# Shaping a nanobody to the surface of a histidine kinase

The surface covered by this nanobody was a patchwork of strands, loops and helices on a histidine kinase from a Planctomycetota bacterium. The target sequence may represent just one domain of that protein. All structures and outcomes here were computed from models of the interface, and none was measured.

Target sequence: MIRVSHIIANRARPFILDATMSIAEASRFLRKHHVGGAPVTADGRLVGFCSERDIVYRLVGDGRDPDKTVVAEIMSTNVITASPGETALECEDKMREAHVRHLPILEDGEVVACISLRNVLKSELAEYKLEVDCLTDYIRGA

Starting nanobody: EVQLVESGGGLVQAGGSLRLSCVASGITLSYHNMAWYRQPPGNERDWVATIVDDAQILADSVKGRFTVSRDNAKNTLYLQMNSLEPEDTATYYCWDWDREIWGQGTLVTVSS

Predicted complex (target, then binder):
């Protein structure tokens, strides 16, 4: 059973957007760091999540100017989060139920990481592979 | 049916104050993330502020002068506007992020 704390143990600081950043700046940030979205903070507090989908639907689809529109205008504000003590499976269930691909991790009210559905599935696949290898060795030993 | 109704606009001199109200019906406002926008005459609608739970996020142009709050018992969102300037002249709208609906707007005119 893999916990979030294990998944994030060696990560650098999370990629975070400021709520008043322009969408032009935010888009460059997402591209630079190769992420599909990022948590949004204001005064150090999590206030939202901004994804490529938000930009497509709420900026481009609405014909808005990326230099004159800020993240706070288009971000998702009902953000589902997790803690370091939760399991990969619990996080997968949360993301599936909420139809999101990213999950900010909060510890003591601060965003300490952001994990993706890909991160979670890779961790689970690695765990299953180890379990299969252990069972195979046991059967052969018997 | 969900409705948002803004009120409290009017004519005010520069340096003055107004408090706008947005009364919600058909929703419980405390479960929703809300925003204020304004549309100056002849211009596009501009974002003013967002409230997420108890956190307010303000546009740079109104920081220190405007405050967003809500009264859950009255199902009402407020915009307190202080130190008003002529460039604050606009029709002010409330916006429900979750339902993606606008109110009718309330006109604020700031004279010099």
């Amino acid at each position: 059973m893999i916990r979030v704390s294990h998944i994030i143990a060696n990560r650098a600081r999370p990629f975070i957007l400021d709520a008043t950043m322009s969408i032009a700046e935010a888009s460059r940030f997402l591209r630079k760091h190769h992420v599909g979205g990022a948590p949004v903070t204001a005064d150090g507090r999590l206030v939202g999540f901004c994804s490529e989908r938000d930009i497509v639907y709420r900026l481009v689809g609405d014909g808005r100017d990326p230099d004159k529109t800020v993240v706070a205008e288009i971000m998702s504000t009902n953000v589902i989060t997790a803690s370091p003590g939760e399991t990969a499976l619990e996080c997968e269930d949360k993301m599936r139920e909420a139809h999101v691909r990213h999950l900010p991790i909060l510890e003591d009210g601060e965003v300490v990481a952001c994990i993706s559905l890909r991160n979670v599935l890779k961790s689970e696949l690695a765990e299953y592979k180890l379990e299969v290898d252990c069972l195979t060795d046991y059967i052969r030993g018997a | 049916e969900v409705q948002l109704v803004e009120s409290g606009g009017g004519l005010v001199q520069a340096g003055g104050s107004l408090r706008l109200s947005c009364v919600a019906s058909g929703i419980t406002l405390s479960y929703h993330n809300m925003a204020w926008y304004r549309q100056p005459p002849g211009n596009e609608r501009d974002w003013v502020a967002t409230i997420v739970d108890d956190a307010q996020i303000l546009a740079d142009s109104v920081k220190g002068r405007f405050t967003v709050s809500r009264d859950n018992a009255k199902n009402t969102l407020y915009l307190q506007m202080n130190s008003l300037e002529p460039e604050d002249t606009a029709t002010y709208y409330c916006w429900d992020w979750d339902r993606e609906i606008w109110g009718q707007g309330t006109l604020v005119t700031v004279s010099s």

Residues are numbered sequentially along each chain, without an antibody numbering scheme. At the start, the binder's CDR2 loop placed Val52 and Ile57 against a largely nonpolar patch around the target's Val47, while Asp54 formed a salt bridge with the target's Arg45. In CDR1, Asn33 hydrogen-bonded to the target's Thr77 and Asn78. CDR3 laid Trp97 across the surface and paired Glu100 with the target's Arg58, and the framework's Trp47 covered the target's Val70, Ala72 and Glu73.

Each candidate was built from, and compared with, the best design up to that point, called the working design.

## The Arg45 strand and the Thr77 loop

The first swap, A55V in CDR2, gave a higher predicted affinity. Alanine had only grazed the target's Arg45 and Val47, whereas valine rested against both. Its two extra methyl groups probably filled space beside Val47 and the hydrocarbon stem of the arginine. Val55 entered the working design.

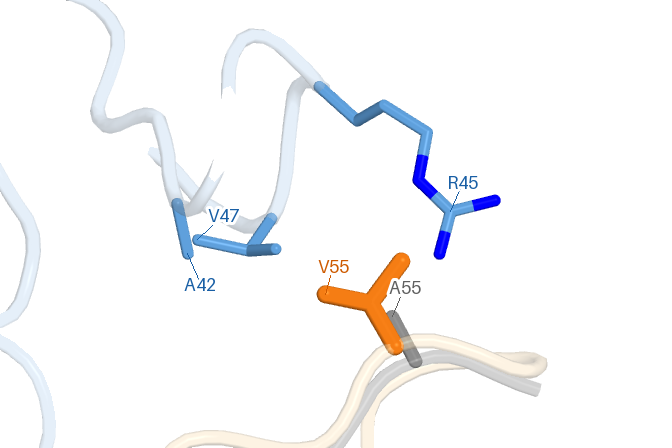
The A55V swap near the target's Ala42, Arg45 and Val47, with the old side chain in gray, the new one in orange and target residues in blue. Throughout, dashed lines are the polar contacts of just the one model drawn; only those that persist from model to model count as bonds in the text.

Pairing N33V in CDR1 with D98E in CDR3 was expected to reduce affinity greatly. Asn33 had hydrogen-bonded to the target's Thr77, and Asp98 had lightly brushed Thr77 and Asn78. A valine side chain cannot make that bond, but the candidate had no reliable modelled pose, so neither swap could be singled out.

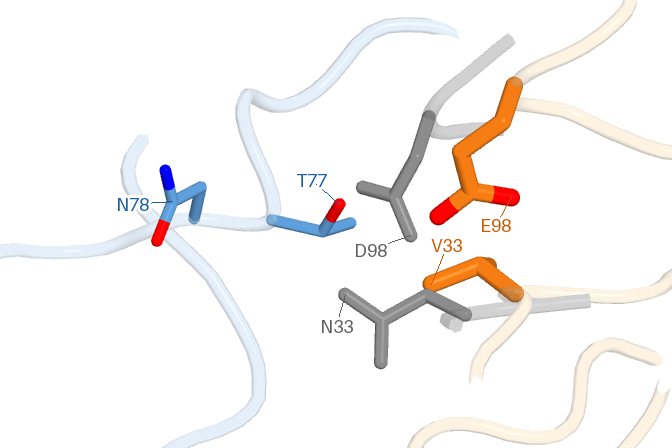
The N33V and D98E swaps with the target's Thr77 and Asn78.

With V55W, the nanobody was predicted to bind far more weakly. Valine's fit against the target's Arg45 and Val47 gave way to a complex that could not be modelled with confidence. The indole ring was probably too bulky for the site.

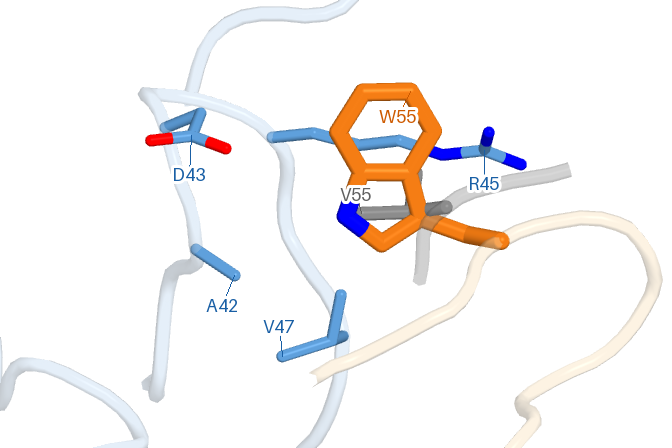
The V55W swap beside the target's Ala42, Asp43, Arg45 and Val47.

## CDR3 and the surface around Ala72

A candidate combining T28I in CDR1 with W97Y in CDR3 came out far ahead in the prediction. Neither residue at position 28 touched the target consistently. Trp97 had been lying against the target's Glu73 and Ile74, while Tyr97 leaned on Thr77 and hydrogen-bonded to the backbone of Ala72. Tyrosine offers both a flat ring and a polar tip, which makes it the likelier source of the gain, although it was not tested alone. Both swaps were carried forward.

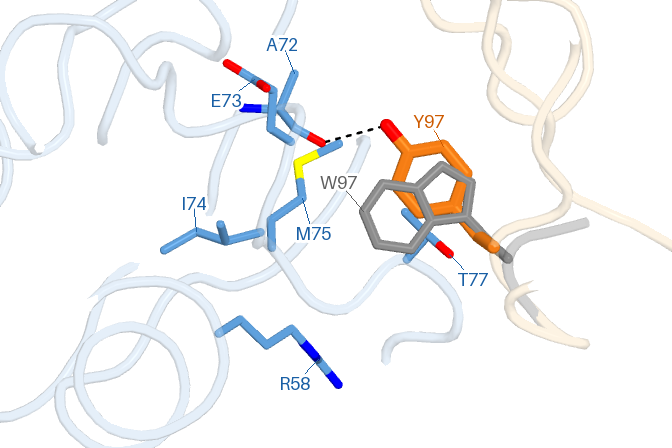
The W97Y swap among target residues including Arg58, Ala72, Glu73, Ile74 and Thr77.

Predicted affinity was lower when I57V in CDR2 accompanied Y97H. Ile57 had reached the target's Ala19, Ala42 and Val47, but valine, one carbon shorter, reached only Ala19. Histidine gave up tyrosine's contacts with Ala72 and Thr77 for a hydrogen bond to the target's Arg58. That bond apparently did not make up for the losses.

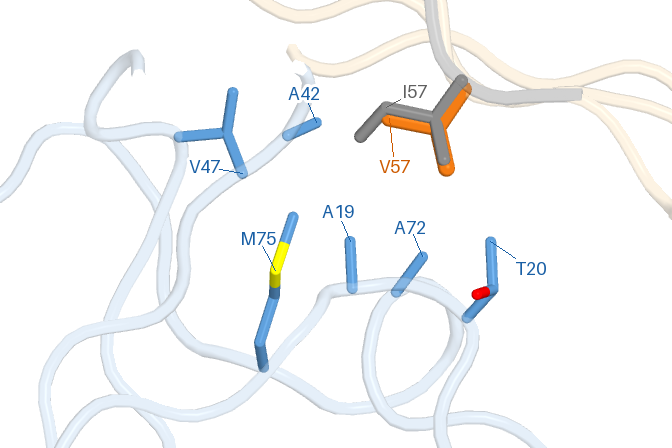
The I57V swap with the target's Ala19, Ala42, Val47 and Ala72.

The pair N33D and Y97A fell far behind in the prediction, and no dependable pose emerged. Alanine lacked the ring and hydroxyl with which Tyr97 had engaged the target's Thr77 and Ala72. Aspartate put a charge where Asn33 had bonded to Thr77. Either change could have been responsible.

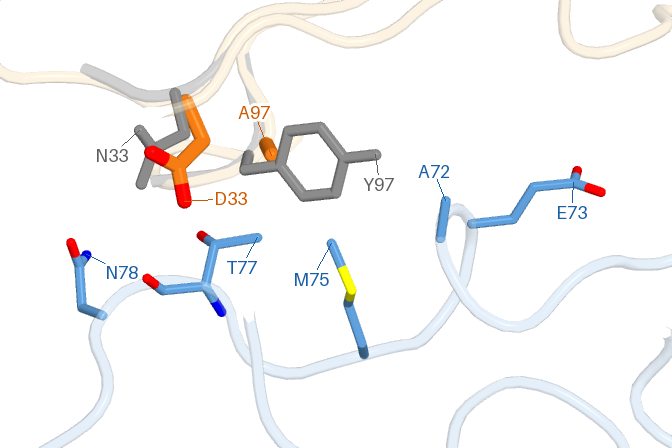
The N33D and Y97A variant, laid onto the earlier design's pose, near the target's Ala72, Thr77 and Asn78.

Combining N33Q with I57V was also expected to reduce affinity sharply. The longer glutamine still touched the target's Thr77 but lost asparagine's hydrogen bond to it. Val57 again kept Ala19 while letting go of Ala42 and Val47, so two parts of the interface had thinned at once.

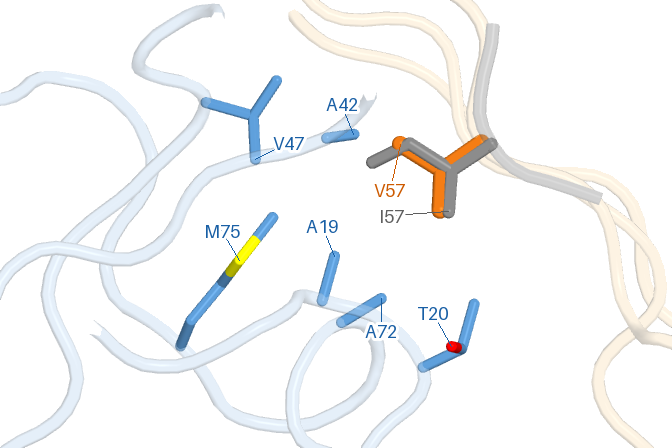
The I57V swap facing the target's Ala19, Ala42 and Val47.

## CDR2 and its neighbors

L58Y, in the binder's CDR2, left predicted affinity about the same. Leucine and tyrosine each only skimmed the target's Thr20, suggesting that this position lay too far out for a ring to add much. Leu58 stayed.

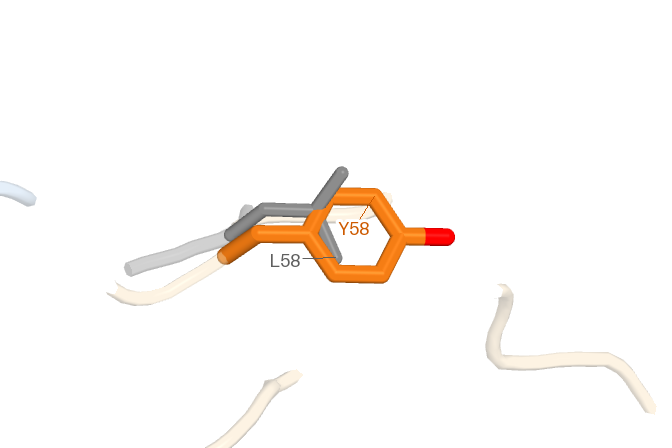
The L58Y swap, with no target residue close enough to be drawn.

The candidate carrying V55L and Y97F was predicted to bind much more weakly. Leucine met the target's Arg45 and Val47 as valine had. Phenylalanine kept the contact with Thr77 but, lacking a hydroxyl, lost the bond to the Ala72 backbone. That bond was the visible casualty, though a poorer fit of leucine could also have contributed.

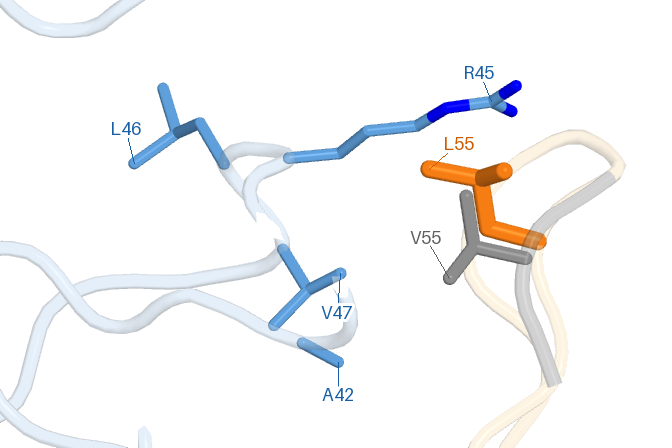
The V55L swap beside the target's Ala42, Arg45, Leu46 and Val47.

N33G, together with R99T in CDR3, was expected to enhance affinity. Glycine gave up asparagine's hydrogen bond and scarcely reached the target's Thr77, and neither residue at position 99 made a lasting contact. Elsewhere, the binder's Asp98 lost a hydrogen bond to Asn78, while its Val52 gained contact with Thr77. Removing a side chain may have let the surfaces settle differently, but the contacts did not clearly explain the gain. Both swaps joined the working design.

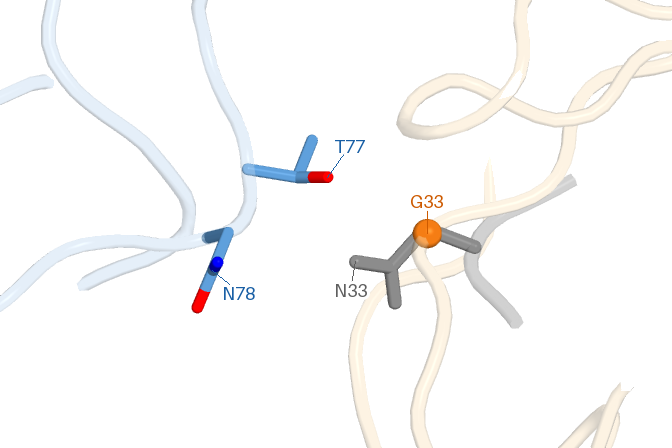
The N33G swap next to the target's Thr77 and Asn78.

Predicted affinity was far lower for V55Y combined with I57V. Tyrosine kept contact with the target's Arg45 but lost Val47, and Val57 retained only Ala19 of isoleucine's four partners. The salt bridge from the binder's Asp54 to Arg45 also disappeared. Together, the larger and smaller side chains seem to have spoiled the fit of CDR2.

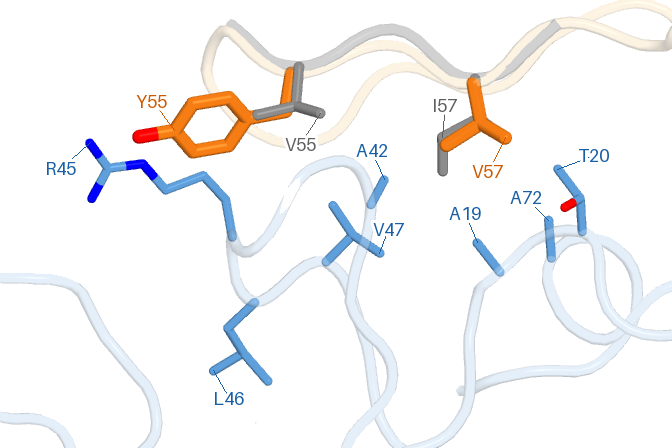
The I57V and V55Y swaps with target residues including Ala19, Ala42, Arg45 and Val47.

## Charged residues and the floor of the site

Y97E with D98G came out about level in the prediction, despite a different set of contacts. Glu97 lacked tyrosine's bond to the target's Ala72, but it formed a salt bridge and a backbone hydrogen bond with Arg58, bonded to Thr77 and touched Ser76. Gly98 lost aspartate's faint contacts. The binder's Gly33 also gained a backbone bond to Thr77, and its Tyr37 bonded to Glu73. This polar network apparently offset what was lost, and the working design was unchanged.

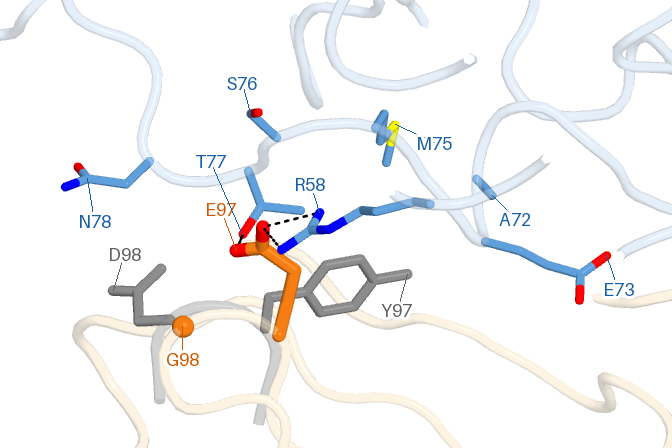
The Y97E and D98G swaps near the target's Arg58, Ala72, Ser76, Thr77 and Asn78.

V55E was predicted to bind more weakly. Glutamate still lay against the target's Arg45 and Val47, but it brought a negative charge close to the target's Asp43, and the binder's Asp54 lost its salt bridge. Repulsion probably outweighed any attraction to the arginine.

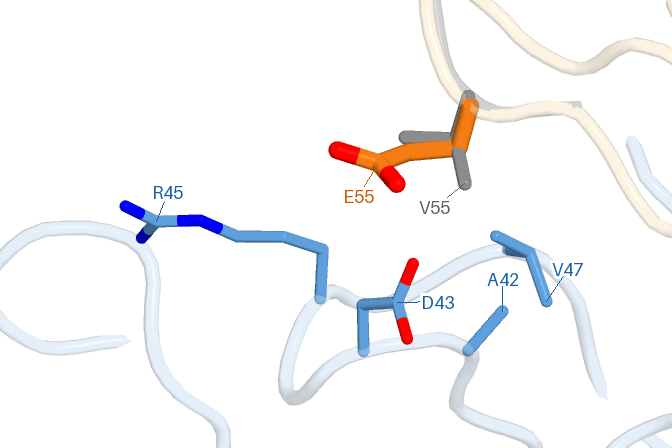
The V55E swap with the target's Asp43, Arg45 and Val47.

For G33R, the prediction was a steep drop in affinity. Where glycine had hardly touched the target, arginine pressed on Thr77 and bonded to the Met75 backbone, and the binder's Tyr37 gained a bond to Glu73. However, the new positive charge sat near the target's Arg58. Glu100 lost its salt bridge to that residue, and Tyr97 lost its hold on Ala72 and Thr77. Both bulk and charge were likely to blame.

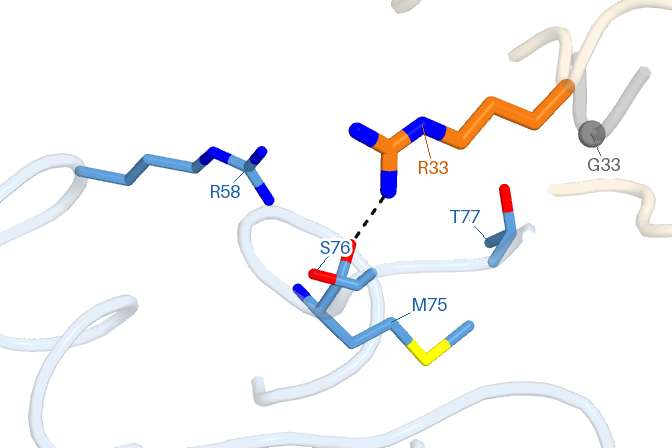
The G33R swap among the target's Arg58, Met75, Ser76 and Thr77.

The CDR2 swap T50S made no clear difference to predicted affinity. Serine lost threonine's slight contact with the target's Ala72 and Met75, while the binder's Tyr97 gained contact with Met75. The methyl group seemed to matter little, and Thr50 was retained.

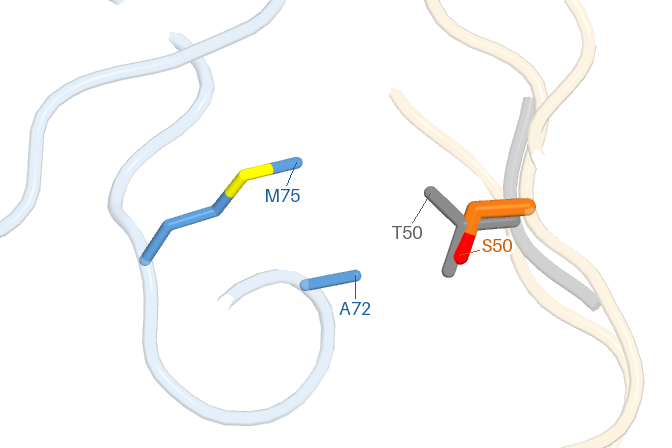
The T50S swap near the target's Ala72 and Met75.

## The interface as a whole

The best design carried T28I, N33G, A55V, W97Y and R99T. It had a confidently modelled interface and was predicted to bind far more tightly than the starting nanobody.

Final nanobody: EVQLVESGGGLVQAGGSLRLSCVASGIILSYHGMAWYRQPPGNERDWVATIVDDVQILADSVKGRFTVSRDNAKNTLYLQMNSLEPEDTATYYCWDYDTEIWGQGTLVTVSS

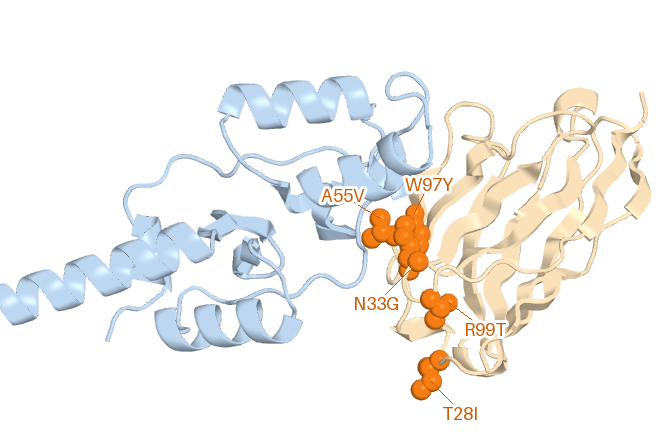
The final complex, with the target in pale blue, the binder in pale orange and side chains that differ from the start as orange spheres.

On the target's strands, the predictions favored a close nonpolar fit: valine at binder position 55, supported by Val52 and Ile57. Tryptophan and glutamate at 55 each fared worse alone, and every candidate that shortened Ile57 fell behind, though always with a second swap present.

At position 97 they favored tyrosine, able to touch the target's Thr77 while bonding to the Ala72 backbone, with glutamate a comparable option alongside Gly98. Position 33 did best as glycine, introduced together with Thr99, whereas binder positions 50 and 58 tolerated the swaps tried.

The favored design also kept Trp47 over the target's Val70, Ala72 and Glu73, and the acidic Asp54 and Glu100 paired with the target's Arg45 and Arg58. The predictions argued against bulky side chains at 33 and 55, negative charge near the target's Asp43, and positive charge near its Arg58.